Edits to a nanobody designed against a thioredoxin family protein

The target is a thioredoxin family protein from Eubacteriales, with the sequence: MKLFGLFEKKKEEKEENREERKDNISNEAKSNLEKILILGSGCDKCIELEKITKIAISDLGLDLKVQHIEDFKEIMTYGVMATPGLVINNKVVSSGRKLSLEEVKKFLEEAYKK

The starting binder is a nanobody, numbered sequentially rather than by an antibody scheme: QVQLVETGGGLVQAGGSLRLSCAASGNGFSELVLGWFRQAPGKQRELVAAISPKGETYYADSVKGRFTISRDNTKGSVYLQMNSLKPEDTAVYYCAAFDWESDDGNEEYWGRGTQVTVSS

Structure prediction before any mutation:
Amino acid sequence: MKLFGLFEKKKEEKEENREERKDNISNEAKSNLEKILILGSGCDKCIELEKITKIAISDLGLDLKVQHIEDFKEIMTYGVMATPGLVINNKVVSSGRKLSLEEVKKFLEEAYKK
Amino acid sequence: QVQLVETGGGLVQAGGSLRLSCAASGNGFSELVLGWFRQAPGKQRELVAAISPKGETYYADSVKGRFTISRDNTKGSVYLQMNSLKPEDTAVYYCAAFDWESDDGNEEYWGRGTQVTVSS
Repeated sequence: MKLFGLFEKKKEEKEENREERKDNISNEAKSNLEKILILGSGCDKCIELEKITKIAISDLGLDLKVQHIEDFKEIMTYGVMATPGLVINNKVVSSGRKLSLEEVKKFLEEAYKK
Repeated sequence: QVQLVETGGGLVQAGGSLRLSCAASGNGFSELVLGWFRQAPGKQRELVAAISPKGETYYADSVKGRFTISRDNTKGSVYLQMNSLKPEDTAVYYCAAFDWESDDGNEEYWGRGTQVTVSS
């Protein structure tokens, strides 16, 4: 039962220890940029997208969290009528498409590399 | 593969009520996310209300408390009860269905629309 996520922030666990030492950069904007959202009802496509996204993050050496949003009302507020949805940098970058690992890596590279 | 036909539109006085119905044909109705959209002349189509396969609902702020979406999976129908109608509710209303469980991503189906006119 306590399966979850007990620290997917895992590798960035030191993050909690350093939050008070952050500079004056906008912490809210930075926090949103550090989250990847999967929008959908927990269907097989949503689970696969979440899995692929975690693999892409790992392959690219990024330190990002993945959160799956399943609440119908919350999903609808993002303006997504087609699922699964992928949110990177607070923007819906894809919805209603079955993304490949390479497509997800490309979205992540455009947002977080260079 | 899913066809949607709206009925129940018409002319009604402000303050009145109308009930829109949308009959679906085809398989898999109970798995669909269903919604009502509307488009007034010169405006963009907007989401009015939506209902999930489990019965969870969403309403646009402009209709909360006045409109109620419901579904009947046995009849393959979705409904929009519209109460306390205002002239600004005048629009063509569209039934729509979205298959969130499709292997190829989202499949969407739309009805042809039904006119609702609210006179002052």

All structures and binding outcomes are predictions drawn from modelled interfaces, and none is measured.

The first mutant carries V33W and N106W, and its complex with the target is predicted to be far looser than that of the parent sequence, here the starting binder. Before the edits, binder V33 in CDR1 rests against target F72, and binder N106 in CDR3 against target A82. The mutant cannot be placed on the target reliably. One or both tryptophans may be too large for these sites, and neither is kept.

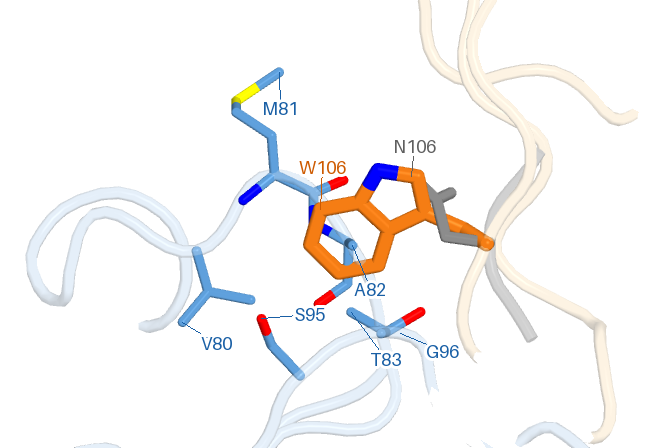
N106W is overlaid on the earlier pose near target M81, A82 and T83, with the old side chain gray, the new one orange and target residues blue. Each close-up shows one of several predicted models, with close polar atoms joined by dashes; a bond that most other predictions lack is treated as absent in the text.

A50D is predicted to be a large setback. Binder A50 in CDR2 lies against target F72, and with aspartate there, no dependable binding geometry emerges. The likely cause is the cost of stripping water from a carboxylate to set it beside a nonpolar ring.

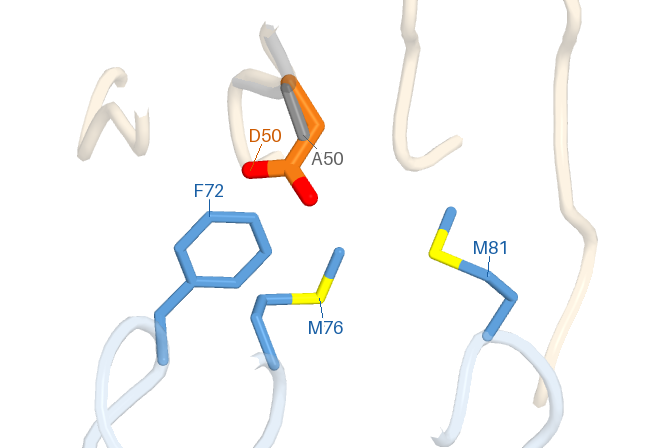
A50D is overlaid on the earlier pose beside target F72, M76 and M81.

The binder with A50G and Y58N is expected to bind about as avidly as the parent sequence. In CDR2, G50 gives up alanine's packing and only grazes target F72, M76 and M81, while N58 keeps the tyrosine's contact with target M76. As the binder shifts, its W100 leaves target M76 but gains a backbone hydrogen bond to target S41, its N106 reaches target T83, and its S102 loses a backbone hydrogen bond to target K45. These changes may offset one another, and the edits are not retained.

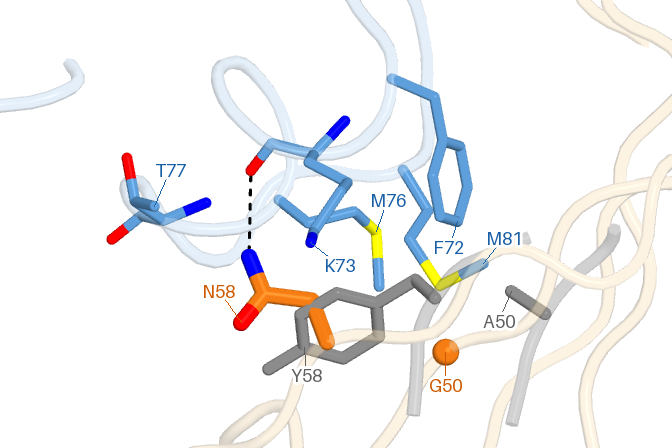
Y58N and A50G are shown with target F72, K73, M76, T77 and M81.

On this prediction, A50V with D104A would leave binding much the same. Binder V50 holds on to target F72 and extends to M76. In CDR3, D104 only brushes target G96, and A104 has no lasting contact. The pose moves, and binder W100 loses its hydrogen bond to the backbone of target M81. Position 50 appears to accept a somewhat larger nonpolar group, but the parent sequence stands.

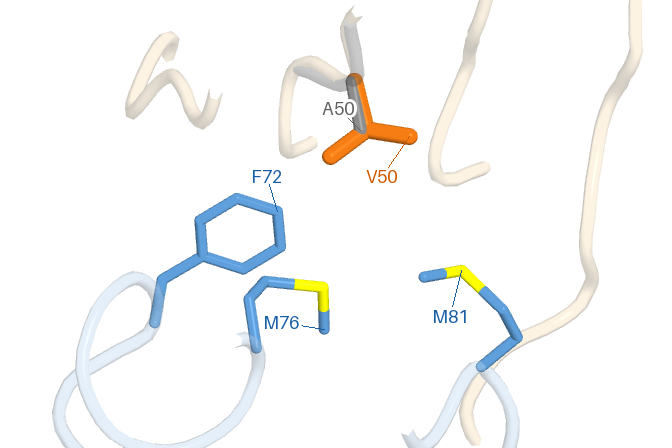
A50V is shown in the mutant's pose with target F72, M76 and M81.

For D103G, no appreciable effect on affinity is expected. Binder D103 in CDR3 is at the fringe of target K45 and K98, whereas G103 forms a main-chain hydrogen bond with the backbone of target K98. That bond may compensate for removing an acid near two lysines. The edit is not carried forward.

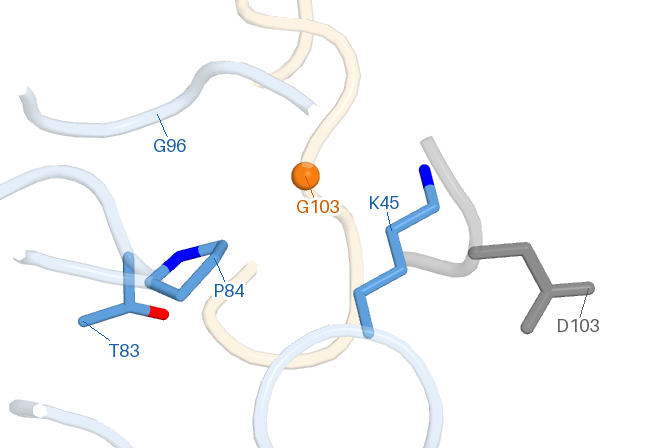
D103G is shown in the mutant's pose with target K45, T83, P84 and G96.

With L32M and D103Y, the modelled complex is about as tight as with the parent sequence. Binder position 32 in CDR1 makes no consistent contact as either leucine or methionine. Binder Y103 lies against target K98, as aromatic rings often do along lysine side chains, but the added contact brings no evident net gain, and both edits are dropped.

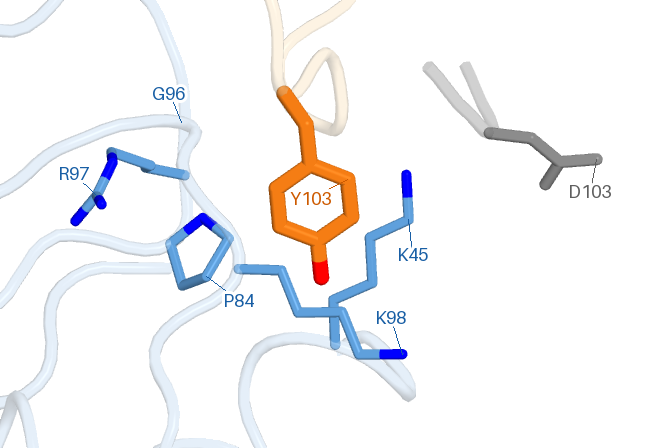
D103Y is shown in the mutant's pose with target K45, G96, R97 and K98.

I51V with T57I is predicted to be an improvement. Both CDR2 positions have only glancing contact with target F72 before and after, and I57 also skims target K73. The clearer changes are nearby: binder framework residue L47 now meets target M76 and G79, and binder A50 gains target M76. The edits may work indirectly by seating their neighbours on this nonpolar surface, though neither can be credited alone. This mutant becomes the parent sequence.

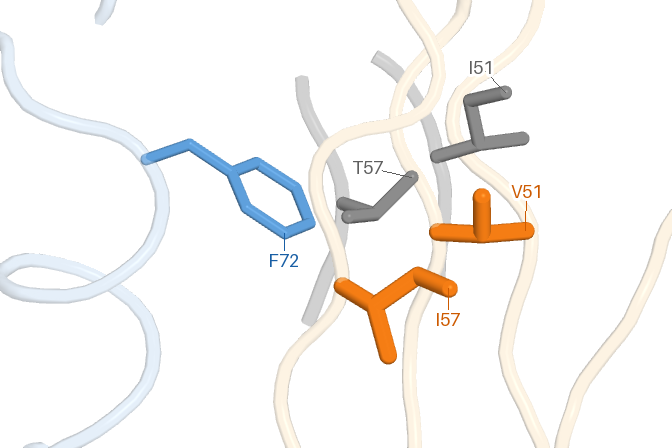
T57I and I51V are shown with target F72.

The binder with E56G is expected to bind less avidly than the parent sequence. Binder E56 in CDR2 leans on target F72 and lies close to the like charge of target D71. Glycine removes that potential repulsion but also most of the packing. Elsewhere, binder W100 gains contact with target M81, and binder S102 loses its backbone hydrogen bond to target K45. The glutamate seems to contribute more than its charge costs, and it stays.

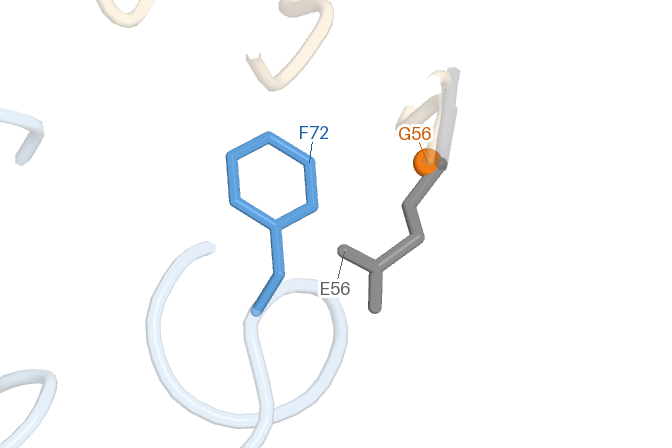
E56G is shown with target F72.

On this prediction, E56N would make binding weaker. Binder N56 preserves the contact with target F72 and removes the like charge near target D71, so the contacts do not explain the result. Lost packing therefore cannot account for both substitutions at this position, and E56 is again retained.

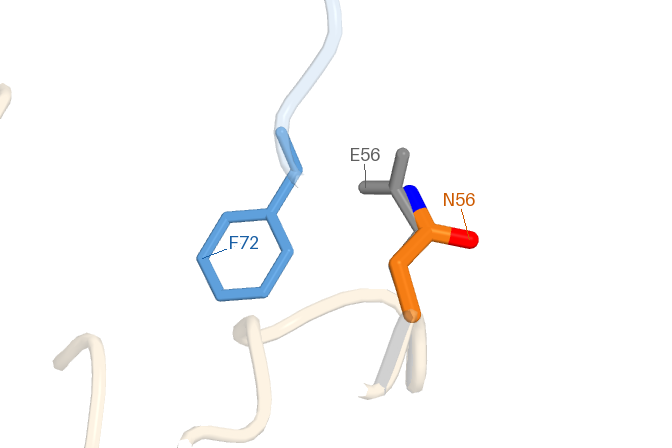
E56N is shown in the mutant's pose with target F72.

For G35R with S102F, the predicted effect on affinity is detrimental. Binder G35 in CDR1 scarcely reaches target M81, whereas R35 presses against it and hydrogen-bonds to the backbone of target V80 and M81. In CDR3, F102 replaces serine's backbone hydrogen bond to target K45 with packing on that lysine. The binder repositions, so that its V33, L47 and A50 leave target M81, its W110 meets that methionine, and its F98 gains target M76 and T83. The new contacts apparently do not repay those displaced, and the pair is discarded.

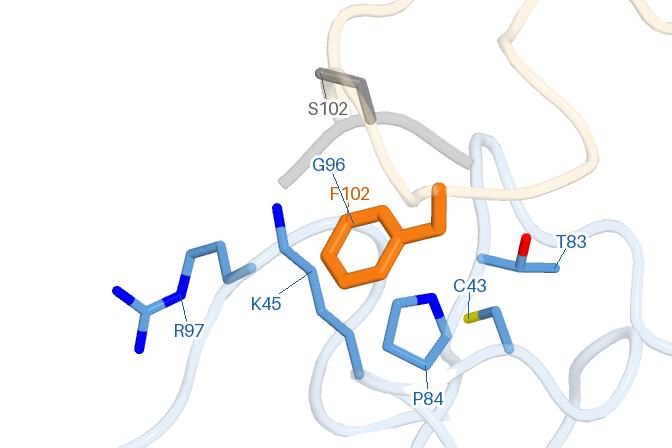
S102F is shown in the mutant's pose with target C43, K45, T83 and P84.

With W100L and D104E, the complex is predicted to be tighter than with the parent sequence. Binder W100 in CDR3 contacts target F72, I75, M76 and T83 and hydrogen-bonds to the backbone of target M81. L100 instead nestles among target F72, M76, M81, A82 and T83, and its backbone hydrogen-bonds to T83, including to that residue's main chain. Binder E104 pairs backbone to backbone with target G96, where D104 has no stable contact. In the shifted pose, target M81 exchanges binder V33, L47 and A50 for E108 and W110, and binder F98 gains target M76. The smaller leucine may let the loop backbone approach the target, but the edits are not tested separately. Both enter the parent sequence.

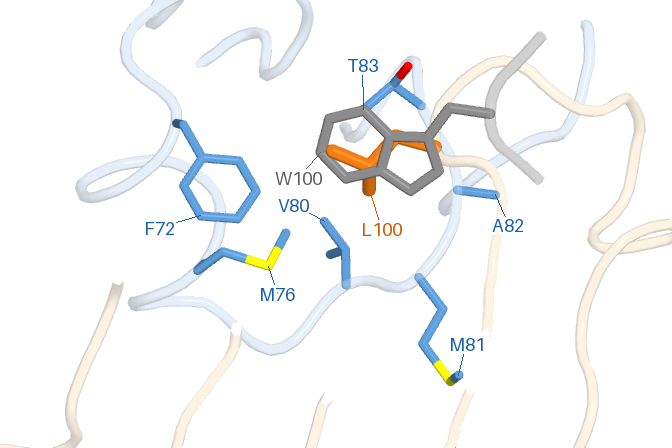
W100L is shown in the mutant's pose with target F72, M76, M81, A82 and T83.

Y58R with L100F is predicted to be a major setback. In the parent sequence, binder Y58 spans target K73, M76 and T77, and binder L100 combines nonpolar packing with backbone bonding to target T83. The mutant has no trustworthy docked arrangement. Arginine may be a poor substitute for a ring lying on this helix, or phenylalanine may not fit the leucine's site. Neither is adopted.

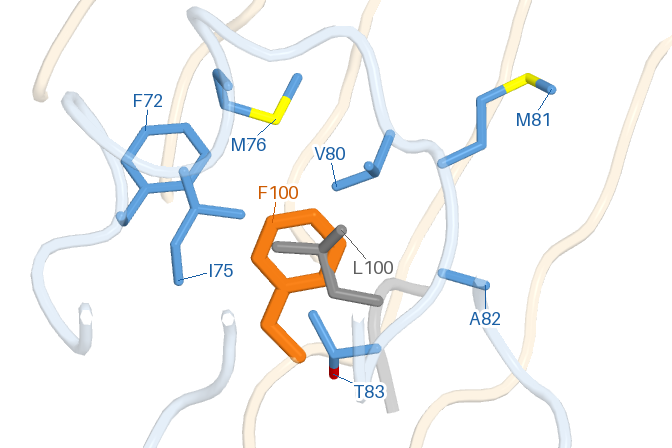
L100F is shown with target F72, I75, M76, M81 and T83.

The binder with V33L and L100I is expected to bind far less avidly than the parent sequence. Binder L33 keeps target F72 and adds M81, but binder I100 loses leucine's packing and its bonds to target T83, leaving only a faint touch on target M81. The pose changes: binder F98 leaves target M76, and binder E108 and W110 leave target M81, while binder N106 gains target A82. Isoleucine's branching next to the backbone may disturb the loop, or L33 may crowd it. Both edits are set aside.

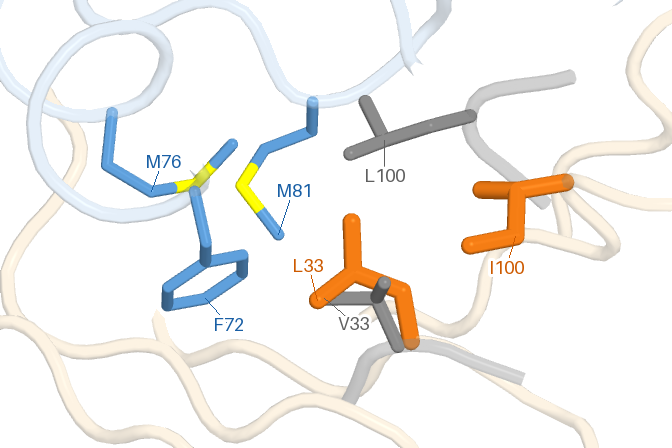
L100I and V33L are shown in the mutant's pose with target F72, M76 and M81.

On this prediction, Y58R with E104G would make binding much weaker. The edits affect binder Y58, lying across target K73, M76 and T77, and binder E104, backbone-bonded to target G96. The mutant's placement is too uncertain to assign new contacts. Y58R now features in two strongly unfavorable mutants, which casts suspicion on it without isolating it, since glycine could also loosen CDR3. The parent sequence is unchanged.

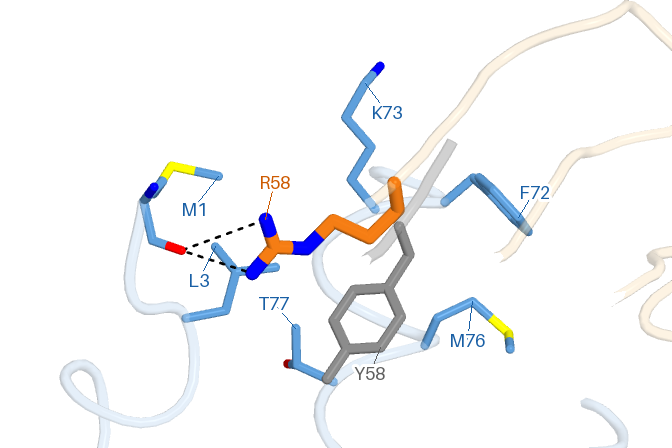
Y58R is shown with target F72, K73, M76 and T77.

For E108R, the predicted effect on affinity is beneficial. This CDR3 position sits against target M81 as either glutamate or arginine, so the contacts offer no clear reason. The longer side chain may cover the methionine better, or the charge reversal may ease repulsion within an acidic loop. The edit joins the parent sequence.

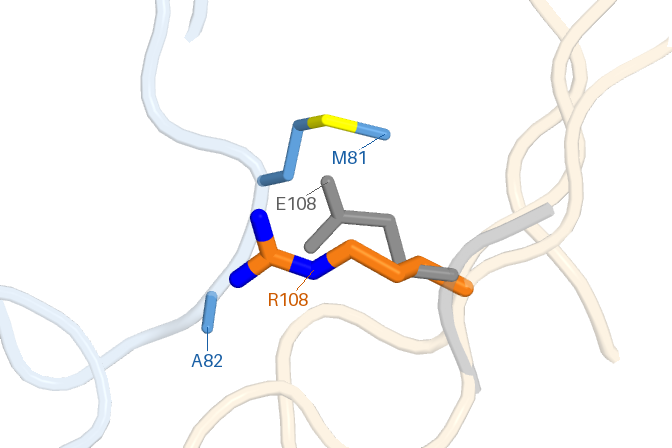
E108R is shown with target M81 and A82.

With A50E and E101Y, the modelled complex is far looser than with the parent sequence. Binder A50 fits against target M76, whereas E50 only skirts target F72 and M76. In CDR3, Y101 exchanges glutamate's hydrogen bond to target S41 for packing. In the altered pose, binder L100 loses target M76 and M81 and gains a backbone hydrogen bond to target S41, while binder F98 moves from target M81 to A82 and T83. The result echoes A50D, suggesting that an acid suits this nonpolar site poorly, although E101Y may contribute. Neither edit is kept.

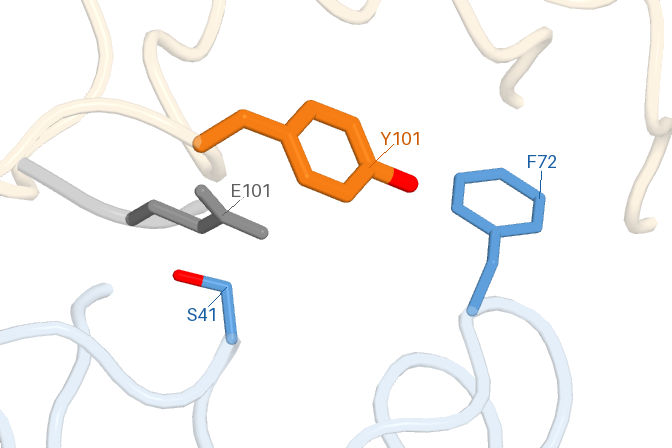
E101Y is shown in the mutant's pose with target S41 and F72.

The best design overall carries I51V, T57I, W100L, D104E and E108R. It is predicted to bind far better than the starting binder, and its interface is modelled with moderate confidence. Its sequence is: QVQLVETGGGLVQAGGSLRLSCAASGNGFSELVLGWFRQAPGKQRELVAAVSPKGEIYYADSVKGRFTISRDNTKGSVYLQMNSLKPEDTAVYYCAAFDLESDEGNERYWGRGTQVTVSS

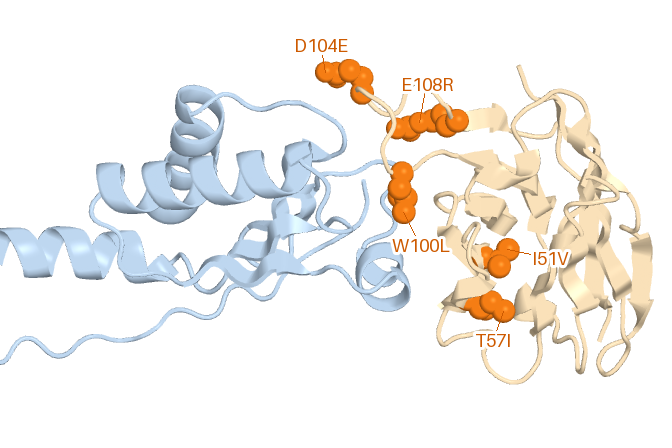
The final complex is shown with the target pale blue, the binder pale orange and the side chains that differ from the start as orange spheres.

The predictions favor a binder that covers the nonpolar surface of target F72, M76 and M81 with closely fitting side chains. Binder V33, S52 and E56 meet target F72; binder L47, A50, Y58 and F98 meet target M76; and binder F37, F98, R108 and W110 meet target M81. Binder L100 reaches across this whole patch while its backbone bonds to target T83. Polar contacts complete the interface: binder E101 hydrogen-bonds to target S41, the backbone of binder E104 pairs with target G96, and binder D103 forms a salt bridge with target K45, although position 103 tolerates substitution in the starting binder.

On the binder, the predictions favor a small uncharged residue at 50, glutamate over glycine or asparagine at 56, and arginine over glutamate at 108. V51 with I57, and L100 with E104, are supported as pairs, and tyrosine is the conservative choice at 58. The clearest thing to avoid is an acid at 50. On the weaker evidence of paired edits, the predictions also disfavor arginine at 58, isoleucine or phenylalanine at 100, and added bulk at 33, 35, 101, 102 or 106.